# Reworking a nanobody against a helix-turn-helix protein

The target is a DNA-binding helix-turn-helix protein from Capnocytophaga.

Target sequence: MKKYTNLEEATEKVDSVLTKIRKLRLAQQLSCEQMGDILGVDTTTYRRIENGQHRLRVETLITIAKALGTTIYSLLEEPNISHTLAEG

Starting nanobody, the first parent, with residues numbered sequentially along the chain: QVQLVETGGGLVQAGGSLRLSCAASGRPLSSYNIAWFRQAPGTEREFVALISRSGSTYYADSVKGRFVISRDNDKNMAYLQMNSLKSEDTAIYYCGARYGLNPGLISNLEMYWYWGQGTQVTVSS

A model of the two together, with the target as the first chain:
Amino acid sequence: MKKYTNLEEATEKVDSVLTKIRKLRLAQQLSCEQMGDILGVDTTTYRRIENGQHRLRVETLITIAKALGTTIYSLLEEPNISHTLAEG
Amino acid sequence: QVQLVETGGGLVQAGGSLRLSCAASGRPLSSYNIAWFRQAPGTEREFVALISRSGSTYYADSVKGRFVISRDNDKNMAYLQMNSLKSEDTAIYYCGARYGLNPGLISNLEMYWYWGQGTQVTVSS
């Protein structure tokens, strides 16, 4: 079964999700060191995950979403990043 | 891993005041947004108040103007000052900690990584 087009679409979606993750992390002033600590990886490994230079497992994505205070649902939808944090 | 312990609960007359404390150990409280939730018998745990890492505060409508959340990162403590207490404030109060904050998910229990054991507040009429 050949699904090359489907894999390309999934890869582009993952890249979009990683971009949203980085923007959301920065908006909440969470460092790569803090994200690495949450995931149980060093800072360099987290940075590679976020930049798409390391495989993104579903478990890791779930943990990242929770760490950022959001859901996988929000990360997969069209951008909602401008509304990620309202501090009173 | 951070451990949270609530104290300061007790029996109080309606109209009275209590101050709850949430002591953190294992990790600095400064790393977390801190919330208080409460649960009355037969109900779901409900959001009361949150104080962000930067000091911004959020309150449930039912407690606005009566409750004040605060934090003292140097003492690794968060507090909930409860004034003008009513019988409907009777509940077990829990402190919870989360890393990121999306205000639209502030009351979503699944976003909180750590919880204390709770402290009972009973308001008699």

Every structure and every effect on binding described here was computed by a structure prediction model, and none was measured.

1. The first mutant carries two swaps in CDR3, S107→Q and W113→A. In the parent, S107 has no steady contact with the target, while W113 lays its broad aromatic side chain against the target's I38, K66 and A67. The double mutant underperforms the parent in silico. The model no longer settles on a trustworthy placement, so no new contacts can be read. Alanine is far too small to replace tryptophan's nonpolar surface, which may explain the loss, though the swaps were not separated. The parent stays.

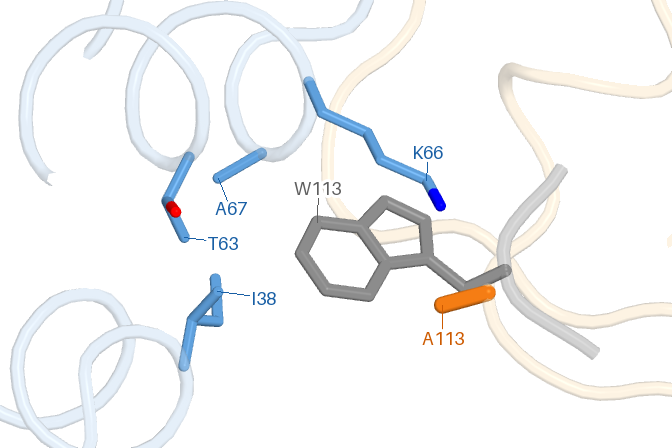
W113→A in close-up, with the old side chain in gray, the new one in orange and the target's I38, T63, K66 and A67 in blue. The close-ups each come from a single predicted structure, whose polar contacts are dashed; the discussion ignores those that don't recur across predictions.

2. The next mutant makes one swap in CDR2, S56→T. S56 has no steady contact with the target in the parent. The mutant performs on a par with the parent in silico, and T56 finds no steady contact either. Threonine adds only one methyl group to serine and keeps the hydroxyl, so a neutral result is unsurprising at a position that does not engage the target. The parent is unchanged.

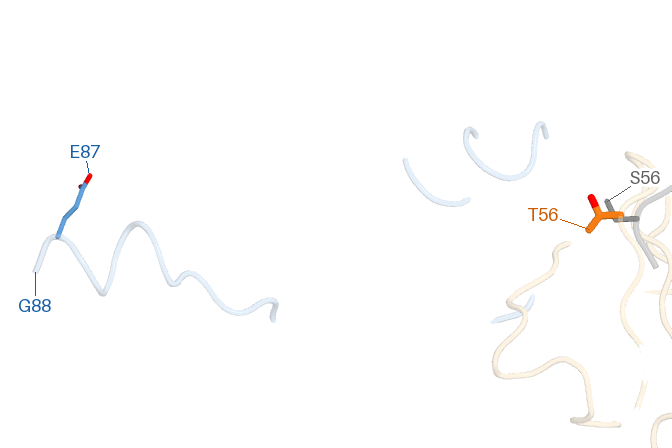
S56→T in close-up, with the target's E87 and G88.

3. Here the swap is Y99→L, in CDR3. The parent's Y99 rests against the target's I38. The mutant outperforms the parent in silico and becomes the new parent. L99 keeps the contact with I38 and adds one with L30, while the binder's W113 now also reaches the target's T63. A likely reason is that leucine, nonpolar and without tyrosine's hydroxyl, is a better match for the aliphatic side chains of I38 and L30.

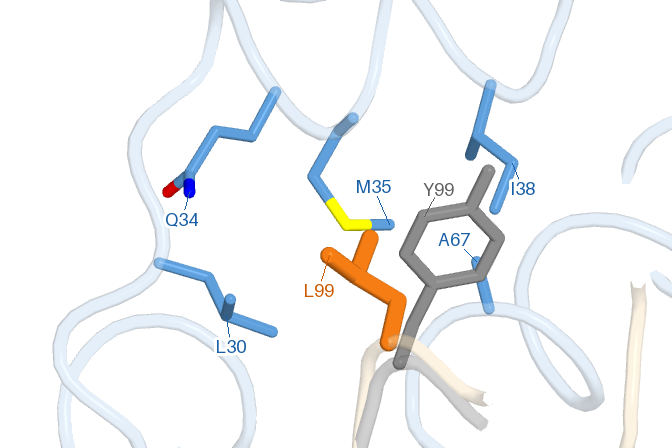
Y99→L in close-up, with the target's L30, Q34, M35, I38 and A67.

4. The swap is G100→P, next door in CDR3. G100 has no side chain; its contribution is a hydrogen bond between its own backbone and the backbone of the target's A67. The mutant is predicted to weaken binding by a large margin, and the model gives no pose that can be relied on. Proline has no backbone N–H once it is in a chain and is much more rigid than glycine, so the loop may be unable to keep its course here. The parent, with L99, stays.

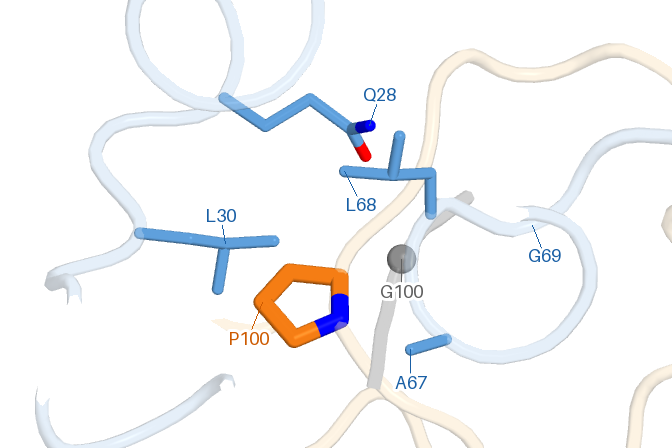
G100→P laid onto the parent's pose, with the target's Q28, L30, A67, L68 and G69.

5. This mutant tests R53→F in CDR2. The side chain of R53 hydrogen-bonds to the backbone of the target's Q28 and also lies against L30. In silico the mutant falls far behind the parent, and its placement on the target is too uncertain to interpret. Phenylalanine could still offer nonpolar surface to L30, but it cannot form arginine's hydrogen bond, which is the probable cost. R53 is retained.

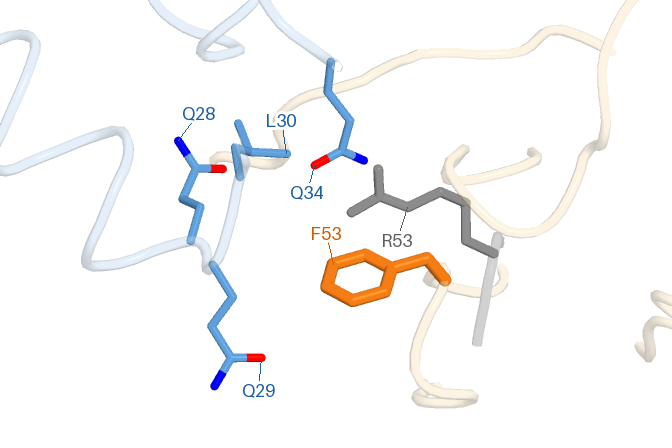
R53→F in close-up, with the target's Q28, Q29, L30 and Q34.

6. In CDR3 again, the swap is L101→Y. The parent's L101 makes a hydrogen bond to the target's Q28 through its backbone, not its side chain. The mutant underperforms by a wide margin in silico, without a dependable pose. Tyrosine has a backbone that could make the same bond, so the lost contact alone does not explain the result; its larger, more polar side chain may simply not be accommodated. L101 remains in the parent.

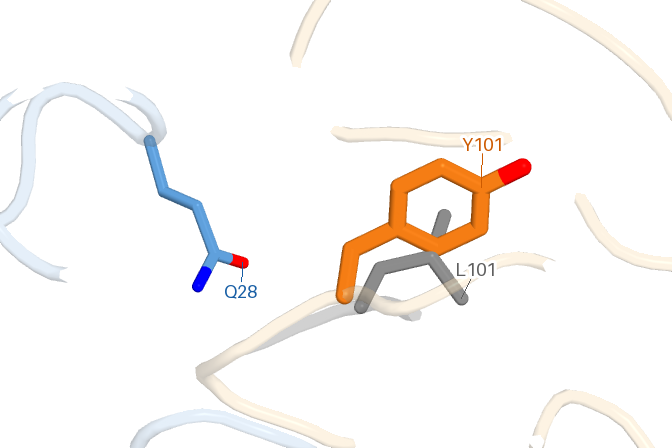
L101→Y in close-up, with the target's Q28.

7. Position 100 is revisited with G100→F. The parent's glycine still offers the target's A67 only its backbone hydrogen bond. Predicted binding is much weaker than the parent's, and the model cannot place the mutant with confidence. Unlike proline, phenylalanine keeps a backbone N–H, so bulk is the more plausible problem: a large ring now occupies a place where there was no side chain at all. The parent keeps G100.

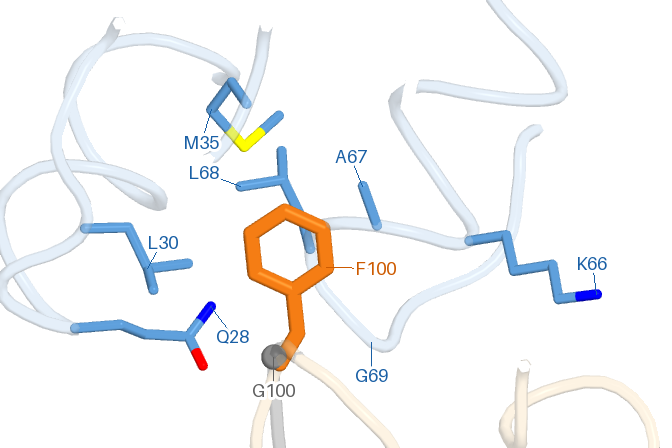
G100→F laid onto the parent's pose, with the target's Q28, L30, M35, K66, A67, L68 and G69.

8. The same glycine is then replaced by an aliphatic residue, G100→L. The contact at stake is again the backbone-to-backbone hydrogen bond with the target's A67. The mutant trails the parent by a large margin in silico, and once more no pose is reliable. Leucine is neither aromatic nor ring-constrained, so its result suggests that any sizeable side chain is poorly tolerated here. The parent carries on unchanged.

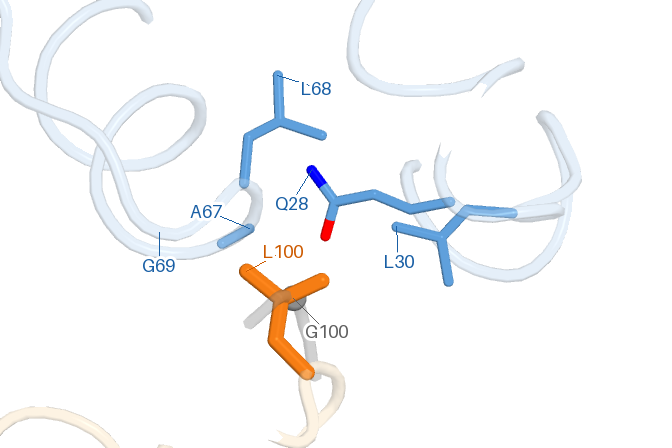
G100→L in close-up, with the target's Q28, L30, A67, L68 and G69.

9. Two swaps come together in CDR3, L99→F and W113→L. In the parent, L99 covers the target's L30 and I38, and W113 covers I38, T63, K66 and A67. The pair is predicted to weaken binding severely, and the binder's position becomes uncertain. Both new residues are nonpolar, so loss of greasy character is not the issue; the shapes may no longer suit their neighbors. Which swap does the harm cannot be told, and the parent keeps L99 and W113.

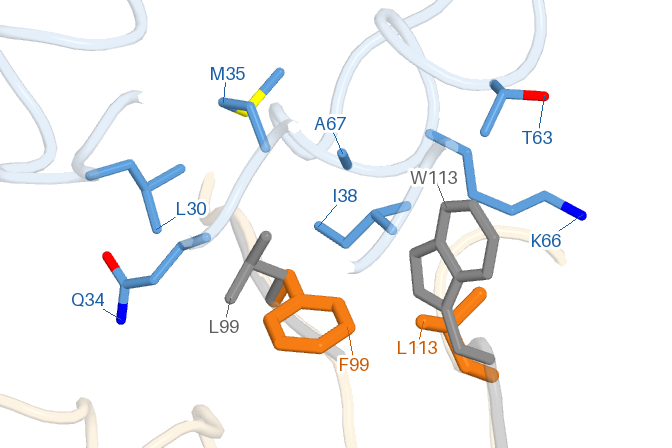
L99→F and W113→L in close-up, with the target's L30, Q34, M35, I38, T63, K66 and A67.

10. The next pair is Y112→Q and W113→D. Y112 only grazes the target's K66, whereas W113 has the same broad contact with I38, T63, K66 and A67. The mutant is far inferior to the parent in silico, with no interpretable placement. Aspartate might have attracted the positive charge of K66, but it puts a small, charged group where nonpolar surface met I38 and A67. That is the likelier fault, although Y112→Q could contribute. Neither swap is carried forward.

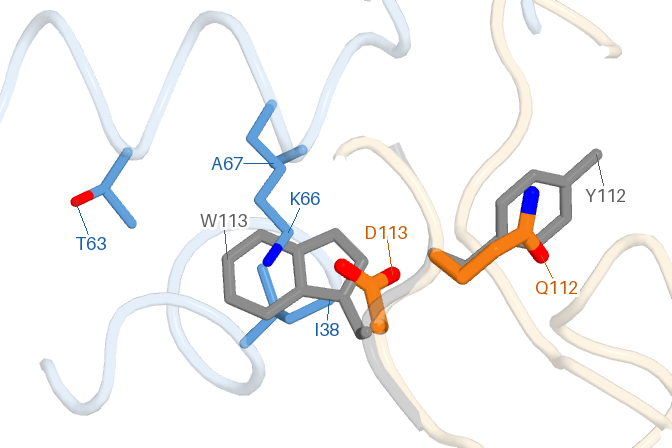
W113→D and Y112→Q laid onto the parent's pose, with the target's I38, T63, K66 and A67.

11. A single swap now tests W113→F. The parent's tryptophan touches the target's I38, T63, K66 and A67. The mutant is predicted to strengthen binding, and it replaces the parent. F113 holds on to I38, K66 and A67 but gives up T63. Elsewhere, R27 gains a salt bridge with E33, L99 trades I38 for M35, E110 meets K66, and R53 leaves L30. Phenylalanine stays aromatic and nonpolar in a smaller frame, which may let the surrounding contacts rearrange favorably.

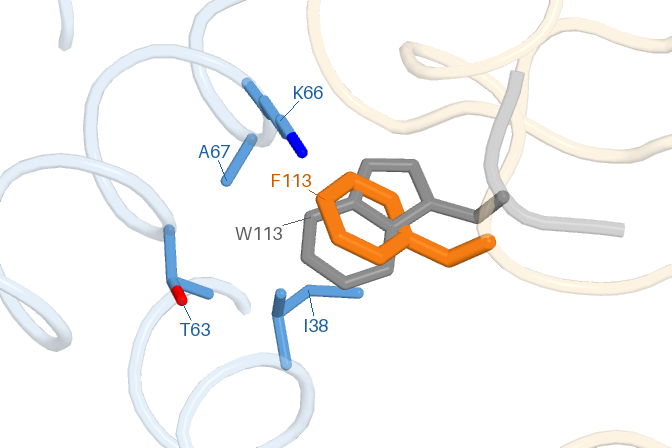
W113→F in close-up, with the target's I38, T63, K66 and A67.

12. The swap is E110→D, also in CDR3. E110 lies along the target's K66 and forms a salt bridge with it. The mutant is predicted to bind about as well as the parent. D110 has the same negative charge on a shorter side chain, and now scarcely reaches K66. Since losing most of this contact costs nothing noticeable, the salt bridge probably contributes little to the prediction. The parent keeps E110.

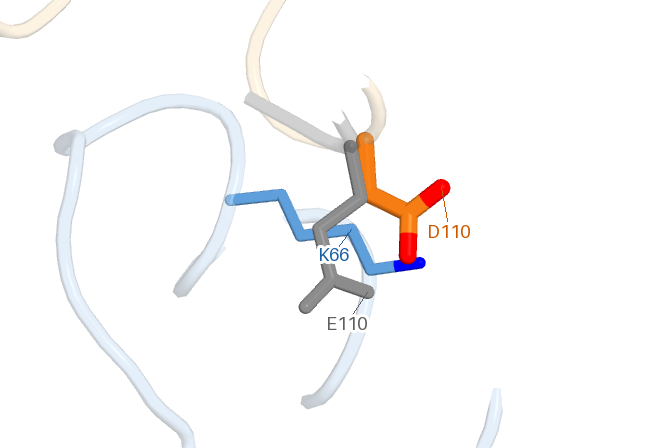
E110→D in close-up, with the target's K66.

13. One swap in CDR1, S31→N, is paired with one in CDR3, Y114→L. S31 just brushes the target's Q34, and Y114 rests on I38. The double mutant underperforms the parent in silico. N31 does gain a hydrogen bond to Q34, and R53 returns to L30, but L114 has no steady contact, R27 loses its salt bridge with E33, and E110 leaves K66. The lost aromatic surface on I38 may outweigh the new polar contact, though the pair leaves this unproven. The parent stands.

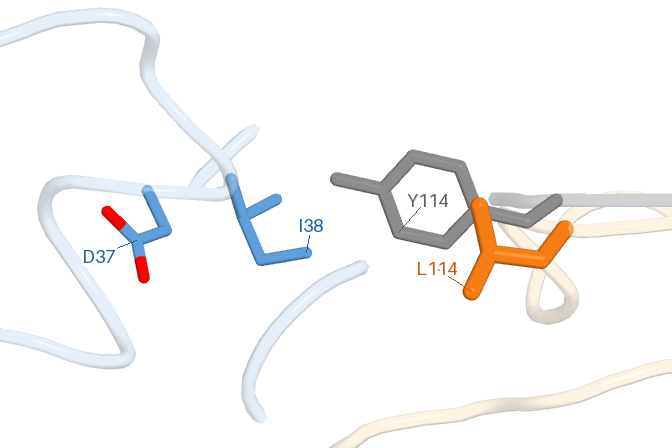
Y114→L in close-up, with the target's D37 and I38.

14. Position 99 is tested again with L99→Y, restoring the starting residue beside F113. The parent's L99 nestles among the target's L30, Q34 and M35. The mutant is predicted to bind much more weakly. Y99 touches only I38. R98 gains a hydrogen bond to the backbone of G69, but R27 loses its salt bridges with E33 and D37, and E110 loses K66. As before, the nonpolar leucine appears to suit this patch better than the hydroxyl-bearing tyrosine. L99 stays.

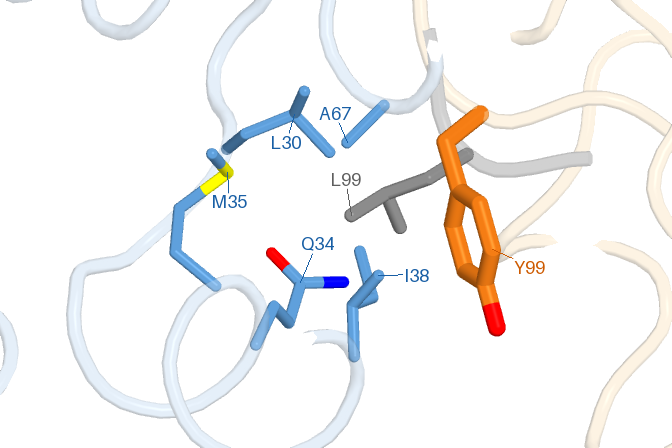
L99→Y in close-up, with the target's L30, Q34, M35, I38 and A67.

15. In CDR1 the swap is R27→N. R27 forms salt bridges with two acidic target residues, E33 and D37. In silico, this mutant and the parent are nearly level. N27 makes a hydrogen bond to D37, and the backbone of the binder's Q1 adds another to the same residue. These polar contacts may make up for the lost charge pairing. With no clear gain, the parent keeps R27.

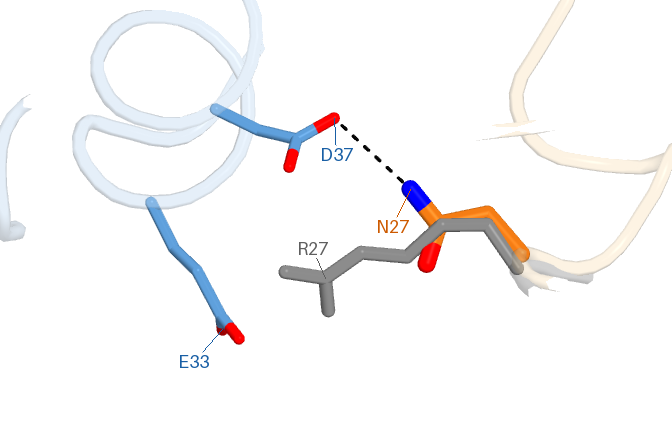
R27→N in close-up, with the target's E33 and D37.

16. The last mutant joins S31→W in CDR1 with N102→V in CDR3. In the parent, S31 barely meets the target's Q34, and N102 barely meets G69. The mutant outperforms the parent by a wide margin in silico and becomes the new parent. W31 spreads over E33, Q34 and D37, and V102 lies against G69 and T70. L99 also reaches A67, and R27 packs along D37 while losing its salt bridge with E33; E110 and M111 no longer pack on K66. The two larger nonpolar side chains probably help by covering more of the target, but their shares cannot be separated.

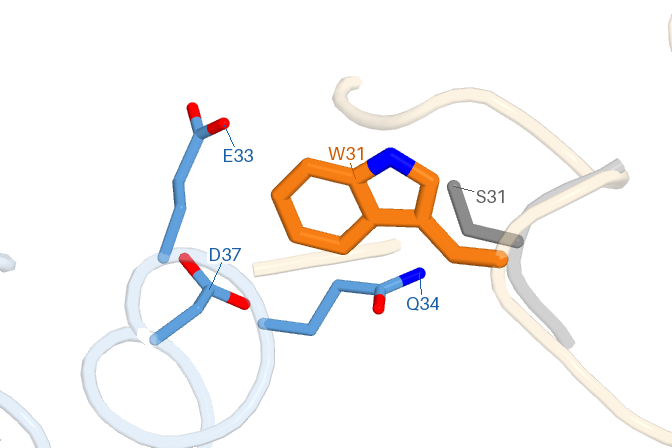
S31→W in close-up, with the target's E33, Q34 and D37.

This last mutant is the best design overall, and its predicted binding is far stronger than the starting nanobody's. It differs from the start by S31→W, Y99→L, N102→V and W113→F.

Final nanobody: QVQLVETGGGLVQAGGSLRLSCAASGRPLSWYNIAWFRQAPGTEREFVALISRSGSTYYADSVKGRFVISRDNDKNMAYLQMNSLKSEDTAIYYCGARLGLVPGLISNLEMYFYWGQGTQVTVSS

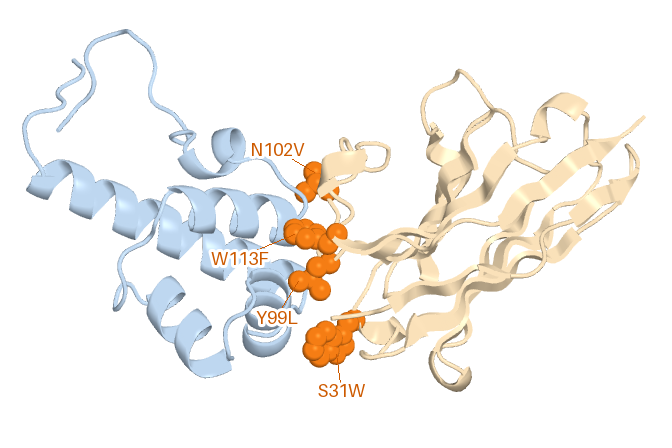
The whole final complex, with the target in pale blue, the binder in pale orange and the side chains that differ from the start as orange spheres.

**What this target wants from a binder**

The predictions favor a nonpolar CDR3 centered on binder positions 99 and 113. Position 99 calls for leucine against the target's L30, M35 and I38: tyrosine does worse in both settings tried, and phenylalanine fails in a pair. Position 113 favors phenylalanine over tryptophan beside I38, K66 and A67; alanine, leucine and aspartate appear only in losing pairs, so the case against each is weaker.

Between them, G100 should stay glycine, since proline, phenylalanine and leucine all fail badly. L101 is best left alone, at least where tyrosine is the alternative. In CDR2, R53 should keep a side chain able to hydrogen-bond to the backbone of Q28; phenylalanine is a poor substitute.

Around this core, broad nonpolar side chains at 31 and 102 look favorable as a pair, with tryptophan over E33, Q34 and D37 and valine on G69 and T70. Y114 is worth keeping on I38, although its only test was shared with another swap. Position 27 needs a polar partner for D37, but arginine and asparagine serve about equally well. The charge contact between E110 and K66 can be trimmed at little predicted cost, and S56, away from the interface, offers little to gain from a swap as small as threonine.